Editing a nanobody against an archaeal ribonuclease P protein

The target was ribonuclease P protein component 4 from Candidatus Woesearchaeota.

Target sequence: MQIKGKRRHKRKPSKAVGNAKTLVSRLFSMADEANDRSLADRYVQIARKTAMKVKLKLDSCFKRRYCHNCHTYLRPSVNCRVRLRKNMVVYYCLDCKHFNRIGYKKKIQP

Starting nanobody, numbered sequentially along the chain: QVQLVESGGGLVQPGRSLRLSCAASGYDLNYHYMAWYRQAPGKQRELVASIYNKGNTNYADSVKGRFTISRDNGKNTVYLQMNSLKPEDTAVYYCNVGYGYYWGQGTQVTVSS

A model of the two together, with the target as the first chain:
Amino acid sequence: MQIKGKRRHKRKPSKAVGNAKTLVSRLFSMADEANDRSLADRYVQIARKTAMKVKLKLDSCFKRRYCHNCHTYLRPSVNCRVRLRKNMVVYYCLDCKHFNRIGYKKKIQP
Amino acid sequence: QVQLVESGGGLVQPGRSLRLSCAASGYDLNYHYMAWYRQAPGKQRELVASIYNKGNTNYADSVKGRFTISRDNGKNTVYLQMNSLKPEDTAVYYCNVGYGYYWGQGTQVTVSS
């Protein structure tokens, strides 16, 4: 019955997962650098698909860069506004009027 | 462990200059968006200046031509050069990285005779 218990934990970081992490990071950098808005959105789309293919959970540093409703790349003061609410950062997408909420750290140093 | 260390605030006379620094540790500046905000007494926190990966910058209208945001990725530091300071610039200035996720403790700038 218990043959599959050999590898219960996901400690095998396959080359595919490592390659996906590198590509995702590069795609978000390319999205930030893109002058064309639809190109930036395309890079986000590719990054999300790359991560889903290998079941890679995107780091929060990437997840807060795009709208989670319409998936456009967010640029504060251009197509979104950033507001603080208690212990939360709210990215209001001006395109689809979605509130993207992430907890934040108020202070980390003395 | 992300730490932001702000410095350079103080009391100055109108027309003088200050340079604010925000040194980040535990945070990779490949994270492109970096910004300075300020909050004057009784007012809401407002964006002062921001800088993106390619060096594109954005400034509040009230500081254009007087303030310059820059960064040194080698030192993991963002700067705000504030020239021709006015009493209206009096505020607590906050460093922001990570699309609003990480904030410094703030540094007081007071412009008064």
């Amino acid at each position: 019955m218990q043959i599959k218990g050999k590898r219960r934990h996901k400690r095998k970081p396959s080359k595919a997962v490592g390659n996906a992490k590198t590509l995702v990071s590069r795609l978000f950098s390319m999205a930030d650098e893109a002058n064309d808005r639809s190109l930036a959105d395309r890079y986000v789309q590719i990054a999300r698909k790359t991560a889903m293919k290998v079941k890679l959970k995107l780091d929060s540093c990437f997840k807060r860069r795009y709208c989670h409703n319409c998936h456009t790349y967010l640029r504060p003061s251009v197509n979104c506004r950033v507001r603080l609410r208690k212990n939360m950062v709210v990215y209001y997408c001006l395109d689809c009027k979605h509130f993207n909420r992430i907890g934040y750290k108020k202070k980390i140093q003395p | 462990q992300v730490q932001l260390v702000e410095s350079g605030g103080g009391l100055v006379q109108p027309g003088r200059s200050l340079r604010l620094s925000c040194a980040a540790s535990g945070y990779d500046l490949n994270y492109h968006y970096m910004a300075w905000y300020r909050q004057a007494p009784g007012k809401q926190r407002e964006l002062v200046a921001s800088i993106y990966n390619k060096g594109n910058t954005n400034y509040a209208d009230s500081v254009k031509g007087r303030f310059t945001i820059s960064r040194d990725n080698g030192k993991n530091t963002v700067y705000l050069q504030m020239n021709s300071l006015k009493p209206e610039d009096t505020a607590v200035y906050y460093c922001n990285v990570g699309y609003g996720y990480y904030w410094g403790q703030g540094t007081q700038v007071t412009v008064s005779s």

Every structure and outcome here was computed, and none was checked by experiment.

The first design changed asparagine 58 to aspartate in CDR2 and tyrosine 99 to histidine in CDR3, and it underperformed the starting nanobody in silico. Neither molecule could be placed reliably on the target, so no contacts explained the difference. The starting sequence remained the running best.

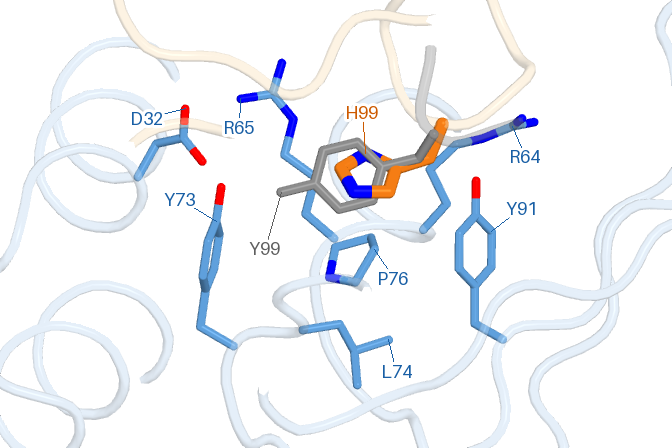
Tyrosine 99 to histidine near target Arg64, Leu74 and Tyr91, with the old side chain in gray, the new one in orange and target residues in blue. Dashes in these pictures mark polar contacts in a single prediction; only those that persist from model to model count as bonds in the text.

Changing tyrosine 33 to serine in CDR1 and asparagine 53 to isoleucine in CDR2 gave a predicted loss. One edit removed an aromatic ring and the other made a polar position hydrophobic, but the binding mode was still too uncertain to say which mattered. Both were dropped.

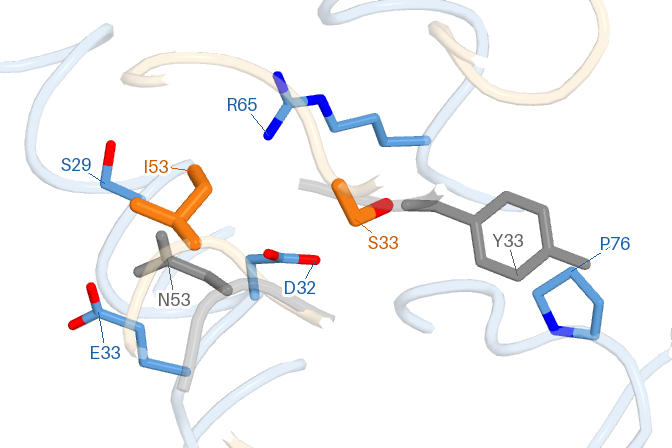
Tyrosine 33 to serine and asparagine 53 to isoleucine, with target Asp32, Glu33 and Pro76.

Asparagine 58 to aspartate returned, this time with glycine 98 to aspartate in CDR3, and the pair was predicted to stabilize the complex greatly. A well-defined binding mode appeared where there had been none. The binder's Asp58 formed a salt bridge with target Arg75 and rested against Val78 in the same loop, while its Asp98 paired with Arg64 on a target helix. Acidic side chains plausibly suited these two positively charged sites, although the gain could not be divided between them. This design became the running best.

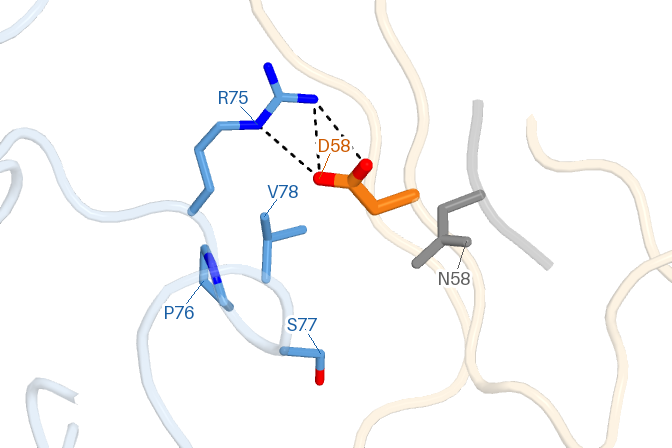
Asparagine 58 to aspartate, with target Arg75, Pro76, Ser77 and Val78.

A large predicted loss followed from tyrosine 33 to lysine together with tyrosine 102 to glutamate in CDR3. In the running best, Tyr33 had lain against target Pro76 and Tyr102 against target Lys105; after the edits, the nanobody had no dependable placement. Glutamate beside a lysine might look attractive, but an aromatic ring can cover a proline or a lysine's hydrocarbon stem in a way that flexible, charged side chains may not. Neither edit was kept.

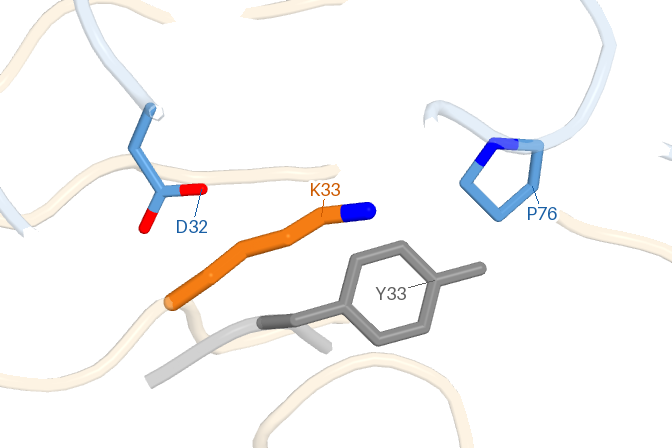
Tyrosine 33 to lysine, with target Asp32 and Pro76.

The next design combined asparagine 56 to leucine in CDR2 with tyrosine 101 to proline in CDR3, and it underperformed the running best by a wide margin in silico. Asn56 had only grazed the target's Asp32 to Asn35 stretch and Arg75. Tyr101 had done more, contacting target Arg64, Tyr104 and Lys105 and forming a backbone-to-backbone hydrogen bond with Lys105. Proline lacks an amide hydrogen and restricts the backbone, which could explain why the model no longer settled on an arrangement, though the leucine may also have contributed.

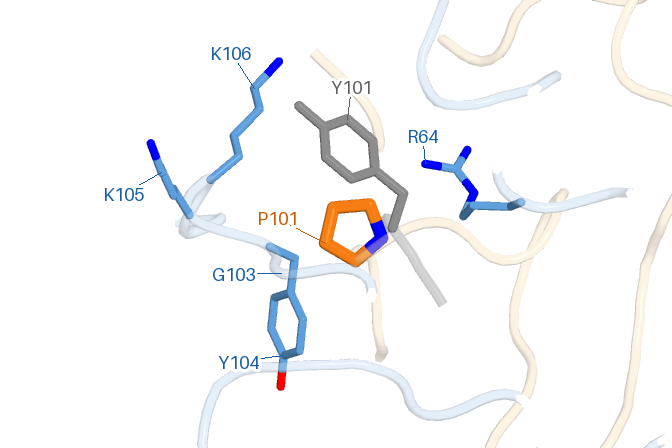
Tyrosine 101 to proline, with target Arg64, Tyr104 and Lys105.

Tyrosine 31 to leucine in CDR1, paired with tyrosine 52 to proline in CDR2, was predicted to destabilize the complex severely. Tyr31 had merely brushed target Arg65, whereas Tyr52 had pressed against target Arg75 and Pro76. No trustworthy contacts remained in the variant. Losing the ring at 52 seemed the likelier cause, but the paired edits left that open.

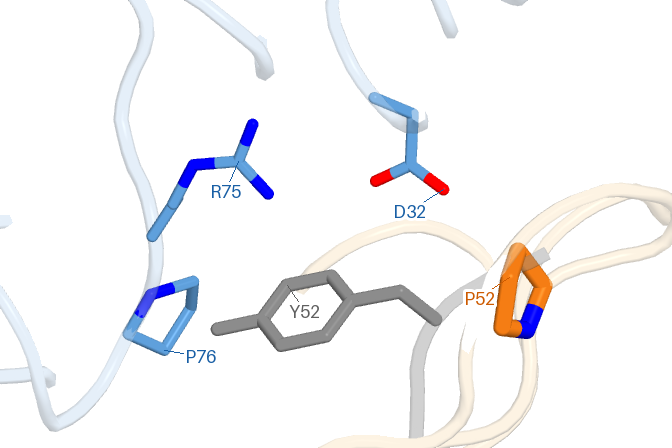
Tyrosine 52 to proline, with target Asp32, Arg75 and Pro76.

Changing tyrosine 52 to phenylalanine and glycine 100 to arginine in CDR3 also produced a large predicted loss. Phenylalanine retained the ring that had met target Arg75 and Pro76 and gave up only a hydroxyl, yet the binding mode became uncertain. Gly100 had sat close to target Val89, Tyr91, Gly103 and Tyr104, where a long, charged side chain may have found no room. This design therefore could not show whether the hydroxyl at 52 mattered.

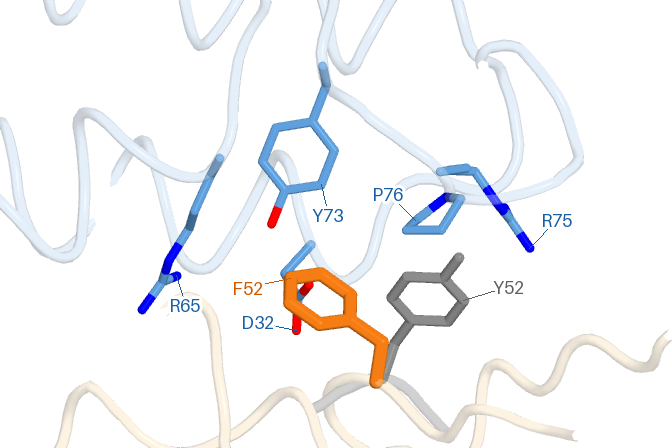
Tyrosine 52 to phenylalanine, laid onto the earlier design's pose, with target Tyr73, Arg75 and Pro76.

With asparagine 56 to aspartate and aspartate 58 to glutamate, the design fell far short of the running best in silico. Its placement was unreliable, so the salt bridge from position 58 to target Arg75 could no longer be assigned. Glutamate kept the charge but added a carbon, perhaps spoiling the fit beside target Val78. The new Asp56 may also have been repelled by target Asp32 and Glu33. Both edits were discarded.

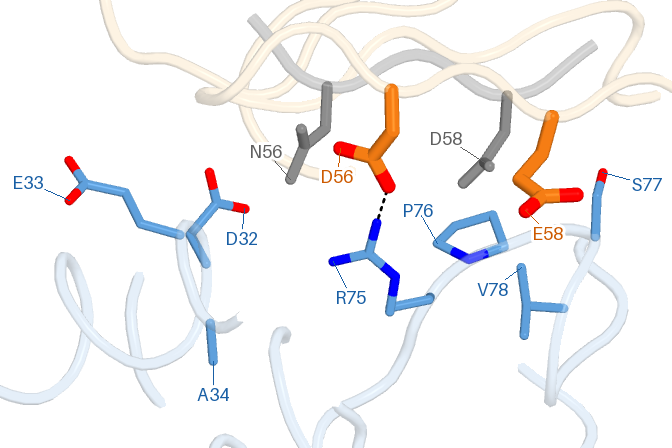
Asparagine 56 to aspartate and aspartate 58 to glutamate, with target Asp32, Glu33, Arg75 and Val78.

Tyrosine 52 to arginine, made alone, was predicted to destabilize the complex sharply. The ring's contacts with target Arg75 and Pro76 gave way to an unresolved interface, and here the result belonged to a single position. A positive charge next to Arg75 was probably unwelcome, but the loss of tyrosine's shape could have been enough.

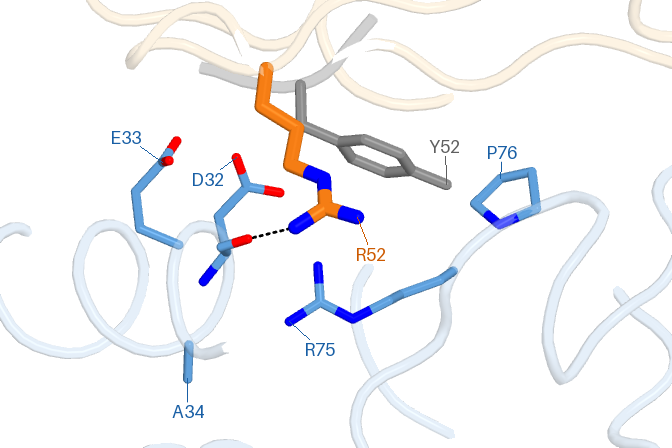
Tyrosine 52 to arginine, with target Asp32, Arg75 and Pro76.

Two enlargements, tyrosine 52 to tryptophan and tyrosine 99 to tryptophan, brought a large predicted loss. Tyr99 had been deeply engaged, lying among target Arg64, Arg65, Leu74, Pro76 and Tyr91. Its side chain had hydrogen bonded to the backbone of Leu74, and its own backbone to Tyr91. Tryptophan is bulkier and cannot put a hydroxyl in the same place, so it may have fitted poorly at either position. The variant yielded no credible arrangement to inspect.

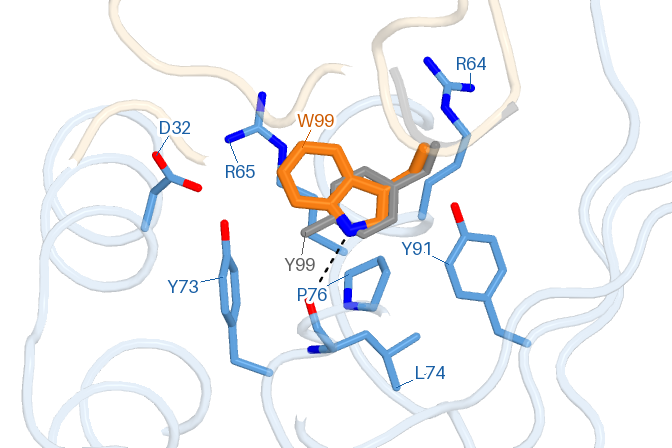
Tyrosine 99 to tryptophan, with target Arg64, Arg65, Leu74, Pro76 and Tyr91.

The design carrying asparagine 53 to tyrosine and aspartate 58 to methionine underperformed heavily in silico. Before the edits, the backbone of Asn53 had hydrogen bonded to target Asp32, and Asp58 had paired with target Arg75. Methionine could not supply that salt bridge, and tyrosine may have crowded the helix bearing Asp32. With the binding mode again in doubt, the two effects could not be separated.

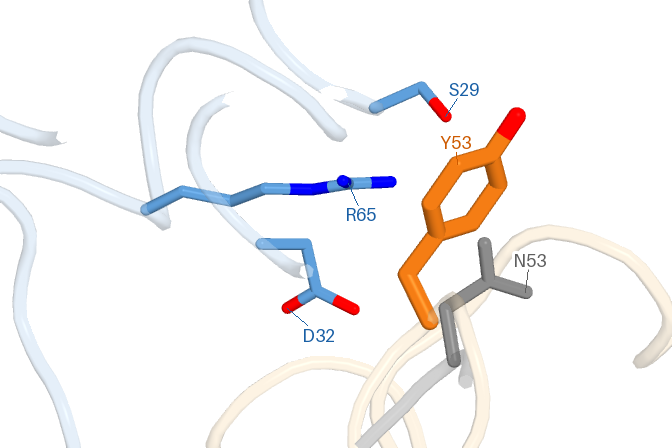
Asparagine 53 to tyrosine, with target Ser29, Asp32 and Arg65.

The single edit aspartate 98 to asparagine gave a predicted loss. The nanobody kept a defined position, but the salt bridge to target Arg64 was replaced by a hydrogen bond from the backbone of Asn98. Because the two side chains are almost the same size, this comparison suggested that the negative charge itself was useful. Asp98 stayed in the running best.

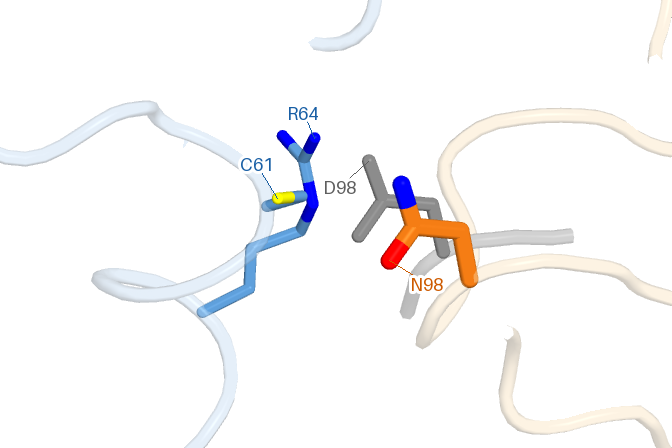
Aspartate 98 to asparagine, with target Cys61 and Arg64.

Tyrosine 52 to leucine, also made alone, was predicted to destabilize the complex greatly. Leucine added no charge, yet the contacts with target Arg75 and Pro76 disappeared along with any reliable placement. Charge repulsion therefore could not be the general explanation at this position. Every replacement tried at 52 had been part of a much poorer design, consistent with a preference for tyrosine's particular shape and chemistry, although only arginine and leucine had been isolated.

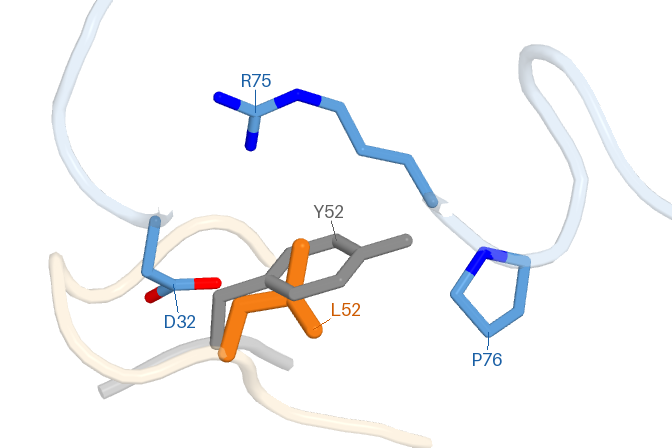
Tyrosine 52 to leucine, with target Asp32, Arg75 and Pro76.

Lysine 54 to arginine in CDR2, together with tyrosine 101 to phenylalanine, outperformed the running best in silico. Lys54 had leaned only on target Glu33. Arg54 spread across target Ser29, Asp32 and Glu33, making a salt bridge with Glu33 and a hydrogen bond from its backbone to Asp32. Phe101 preserved the tyrosine's contacts, including the backbone hydrogen bond with target Lys105, and the binder's Asp98 settled more closely against Arg64. The contacts pointed toward arginine's broad, charged end suiting the acidic helix, but neither edit was tested alone. Both entered the new running best.

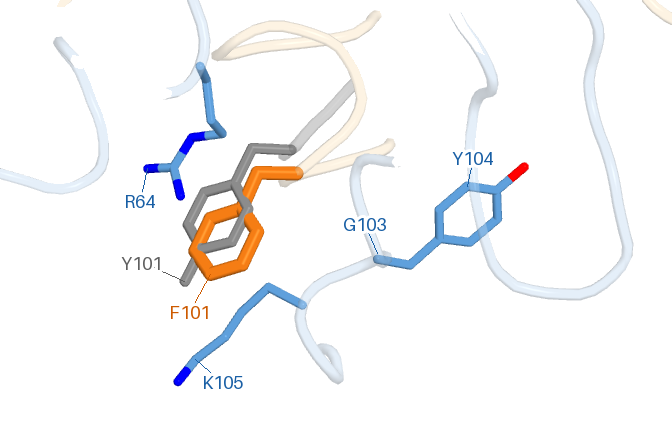
Tyrosine 101 to phenylalanine, with target Arg64, Tyr104 and Lys105.

A large predicted loss came with aspartate 98 to glutamine and tyrosine 99 to aspartate. Asp98 had been touching target Cys61 and pairing with Arg64, while Tyr99 had filled the space among target Arg64, Arg65, Leu74, Pro76 and Tyr91. The variant had no well-supported binding mode. Moving the negative charge one position along apparently could not make up for the original salt bridge and the ring, even with arginines nearby.

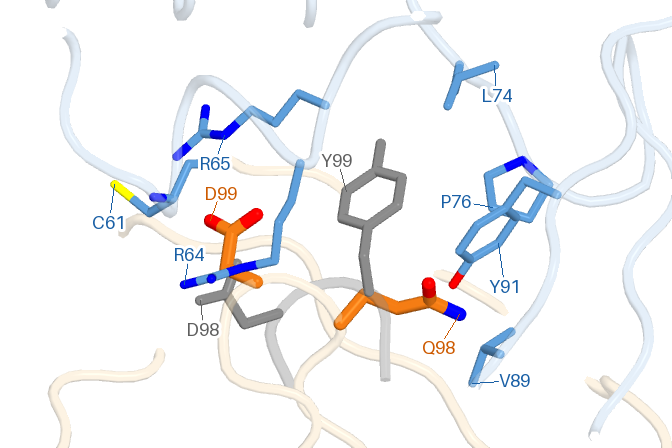
Aspartate 98 to glutamine and tyrosine 99 to aspartate, laid onto the earlier design's pose, with target Cys61, Arg64, Arg65, Leu74 and Tyr91.

Tyrosine 99 to histidine, now on its own, markedly underperformed the running best in silico. Histidine is aromatic, but it is shorter and more polar, and probably could neither fill the site nor reach the backbone of target Leu74. The interface could no longer be modelled with confidence. Alongside the designs with tryptophan and aspartate, this suggested that the site favored both the size of tyrosine and the position of its hydroxyl.

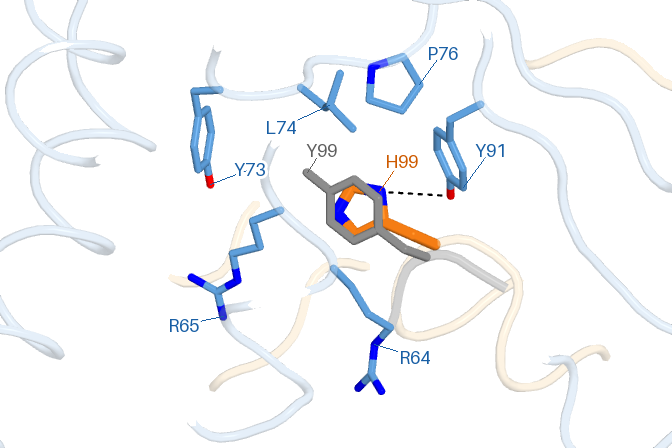
Tyrosine 99 to histidine, with target Arg64, Leu74, Pro76 and Tyr91.

Tyrosine 31 to phenylalanine and phenylalanine 101 to serine were together predicted to destabilize the complex. Position 31 kept its backbone hydrogen bond to target Arg65. Ser101 made a hydrogen bond to target Arg64, but gave up the ring's contacts with Arg64, Tyr104 and Lys105 and the backbone bond to Lys105. The binder's Asp98 also lost its close fit against Arg64. The missing ring was the likelier cause, with one new polar contact apparently too little compensation, and neither edit was carried forward.

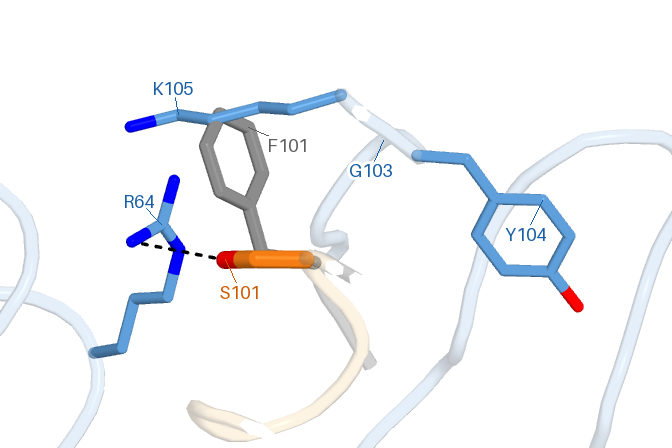
Phenylalanine 101 to serine, with target Arg64, Tyr104 and Lys105.

Asparagine 53 to glycine, as a single edit, produced a large predicted gain and became the running best. Asn53 had rested against target Asp32, which Gly53 only skimmed, but its neighbors in CDR2 found new partners. Arg54 gained a hydrogen bond to target Ser29, and Asn56 gained one to the backbone of target Ala34, even as the salt bridge from Arg54 to Glu33 was lost. Removing the side chain may have let the loop settle more comfortably against the helix. That reading also fitted the poorer designs with bulky isoleucine or tyrosine at 53, although each had carried a second edit.

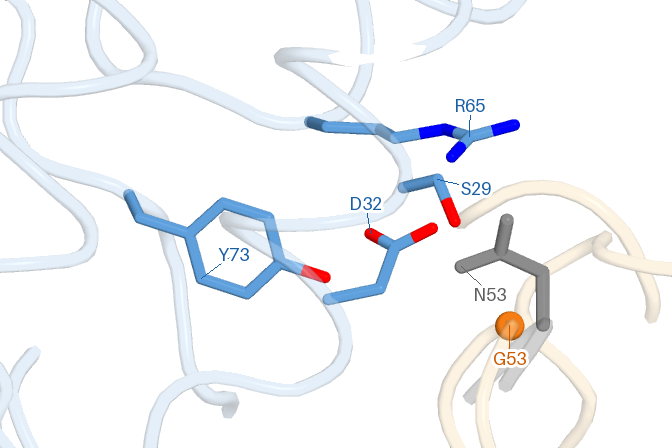
Asparagine 53 to glycine, with target Ser29, Asp32, Arg65 and Tyr73.

That design was the best overall. It carried Gly53, Arg54, Asp58, Asp98 and Phe101, had a confidently modelled interface, and far outperformed the starting nanobody in silico.

Final sequence: QVQLVESGGGLVQPGRSLRLSCAASGYDLNYHYMAWYRQAPGKQRELVASIYGRGNTDYADSVKGRFTISRDNGKNTVYLQMNSLKPEDTAVYYCNVDYGFYWGQGTQVTVSS

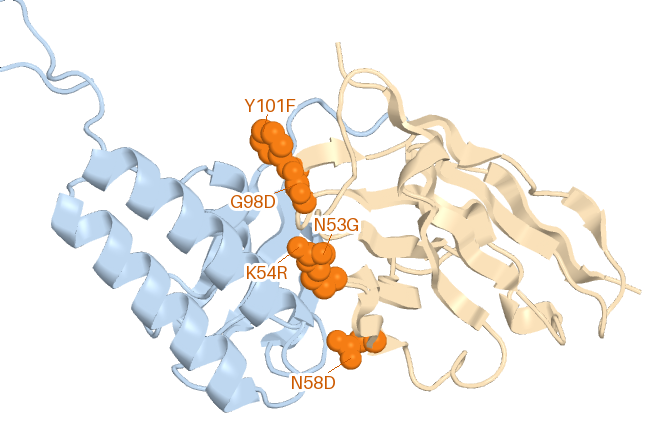
The whole final complex, with the target in pale blue, the binder in pale orange and the side chains that differ from the start as orange spheres.

The predictions favored a binder that met the target's arginines with short acidic side chains, Asp98 for Arg64 and Asp58 for Arg75, with more direct evidence for Asp98. They favored tyrosine at 99, reaching the backbone of target Leu74, tyrosine at 52 against target Arg75 and Pro76, and an aromatic ring at 101 with its backbone free to pair with target Lys105. Along the target's Ser29 to Ala34 stretch, the preferred combination was glycine at 53, arginine at 54 and asparagine at 56. The binder's Tyr33 and Tyr102 covered target Pro76 and Lys105, while framework residues Tyr37, Arg45 and Trp103, never edited, gathered around target Leu84.

The predictions argued most clearly against replacing Tyr52 or Tyr99 and against neutralizing Asp98. Less certainly, because the edits came in pairs, they disfavored bulk at 53 or 100, leucine or aspartate at 56, a longer side chain at 58, proline or serine at 101, and charged residues in place of the rings at 33 and 102.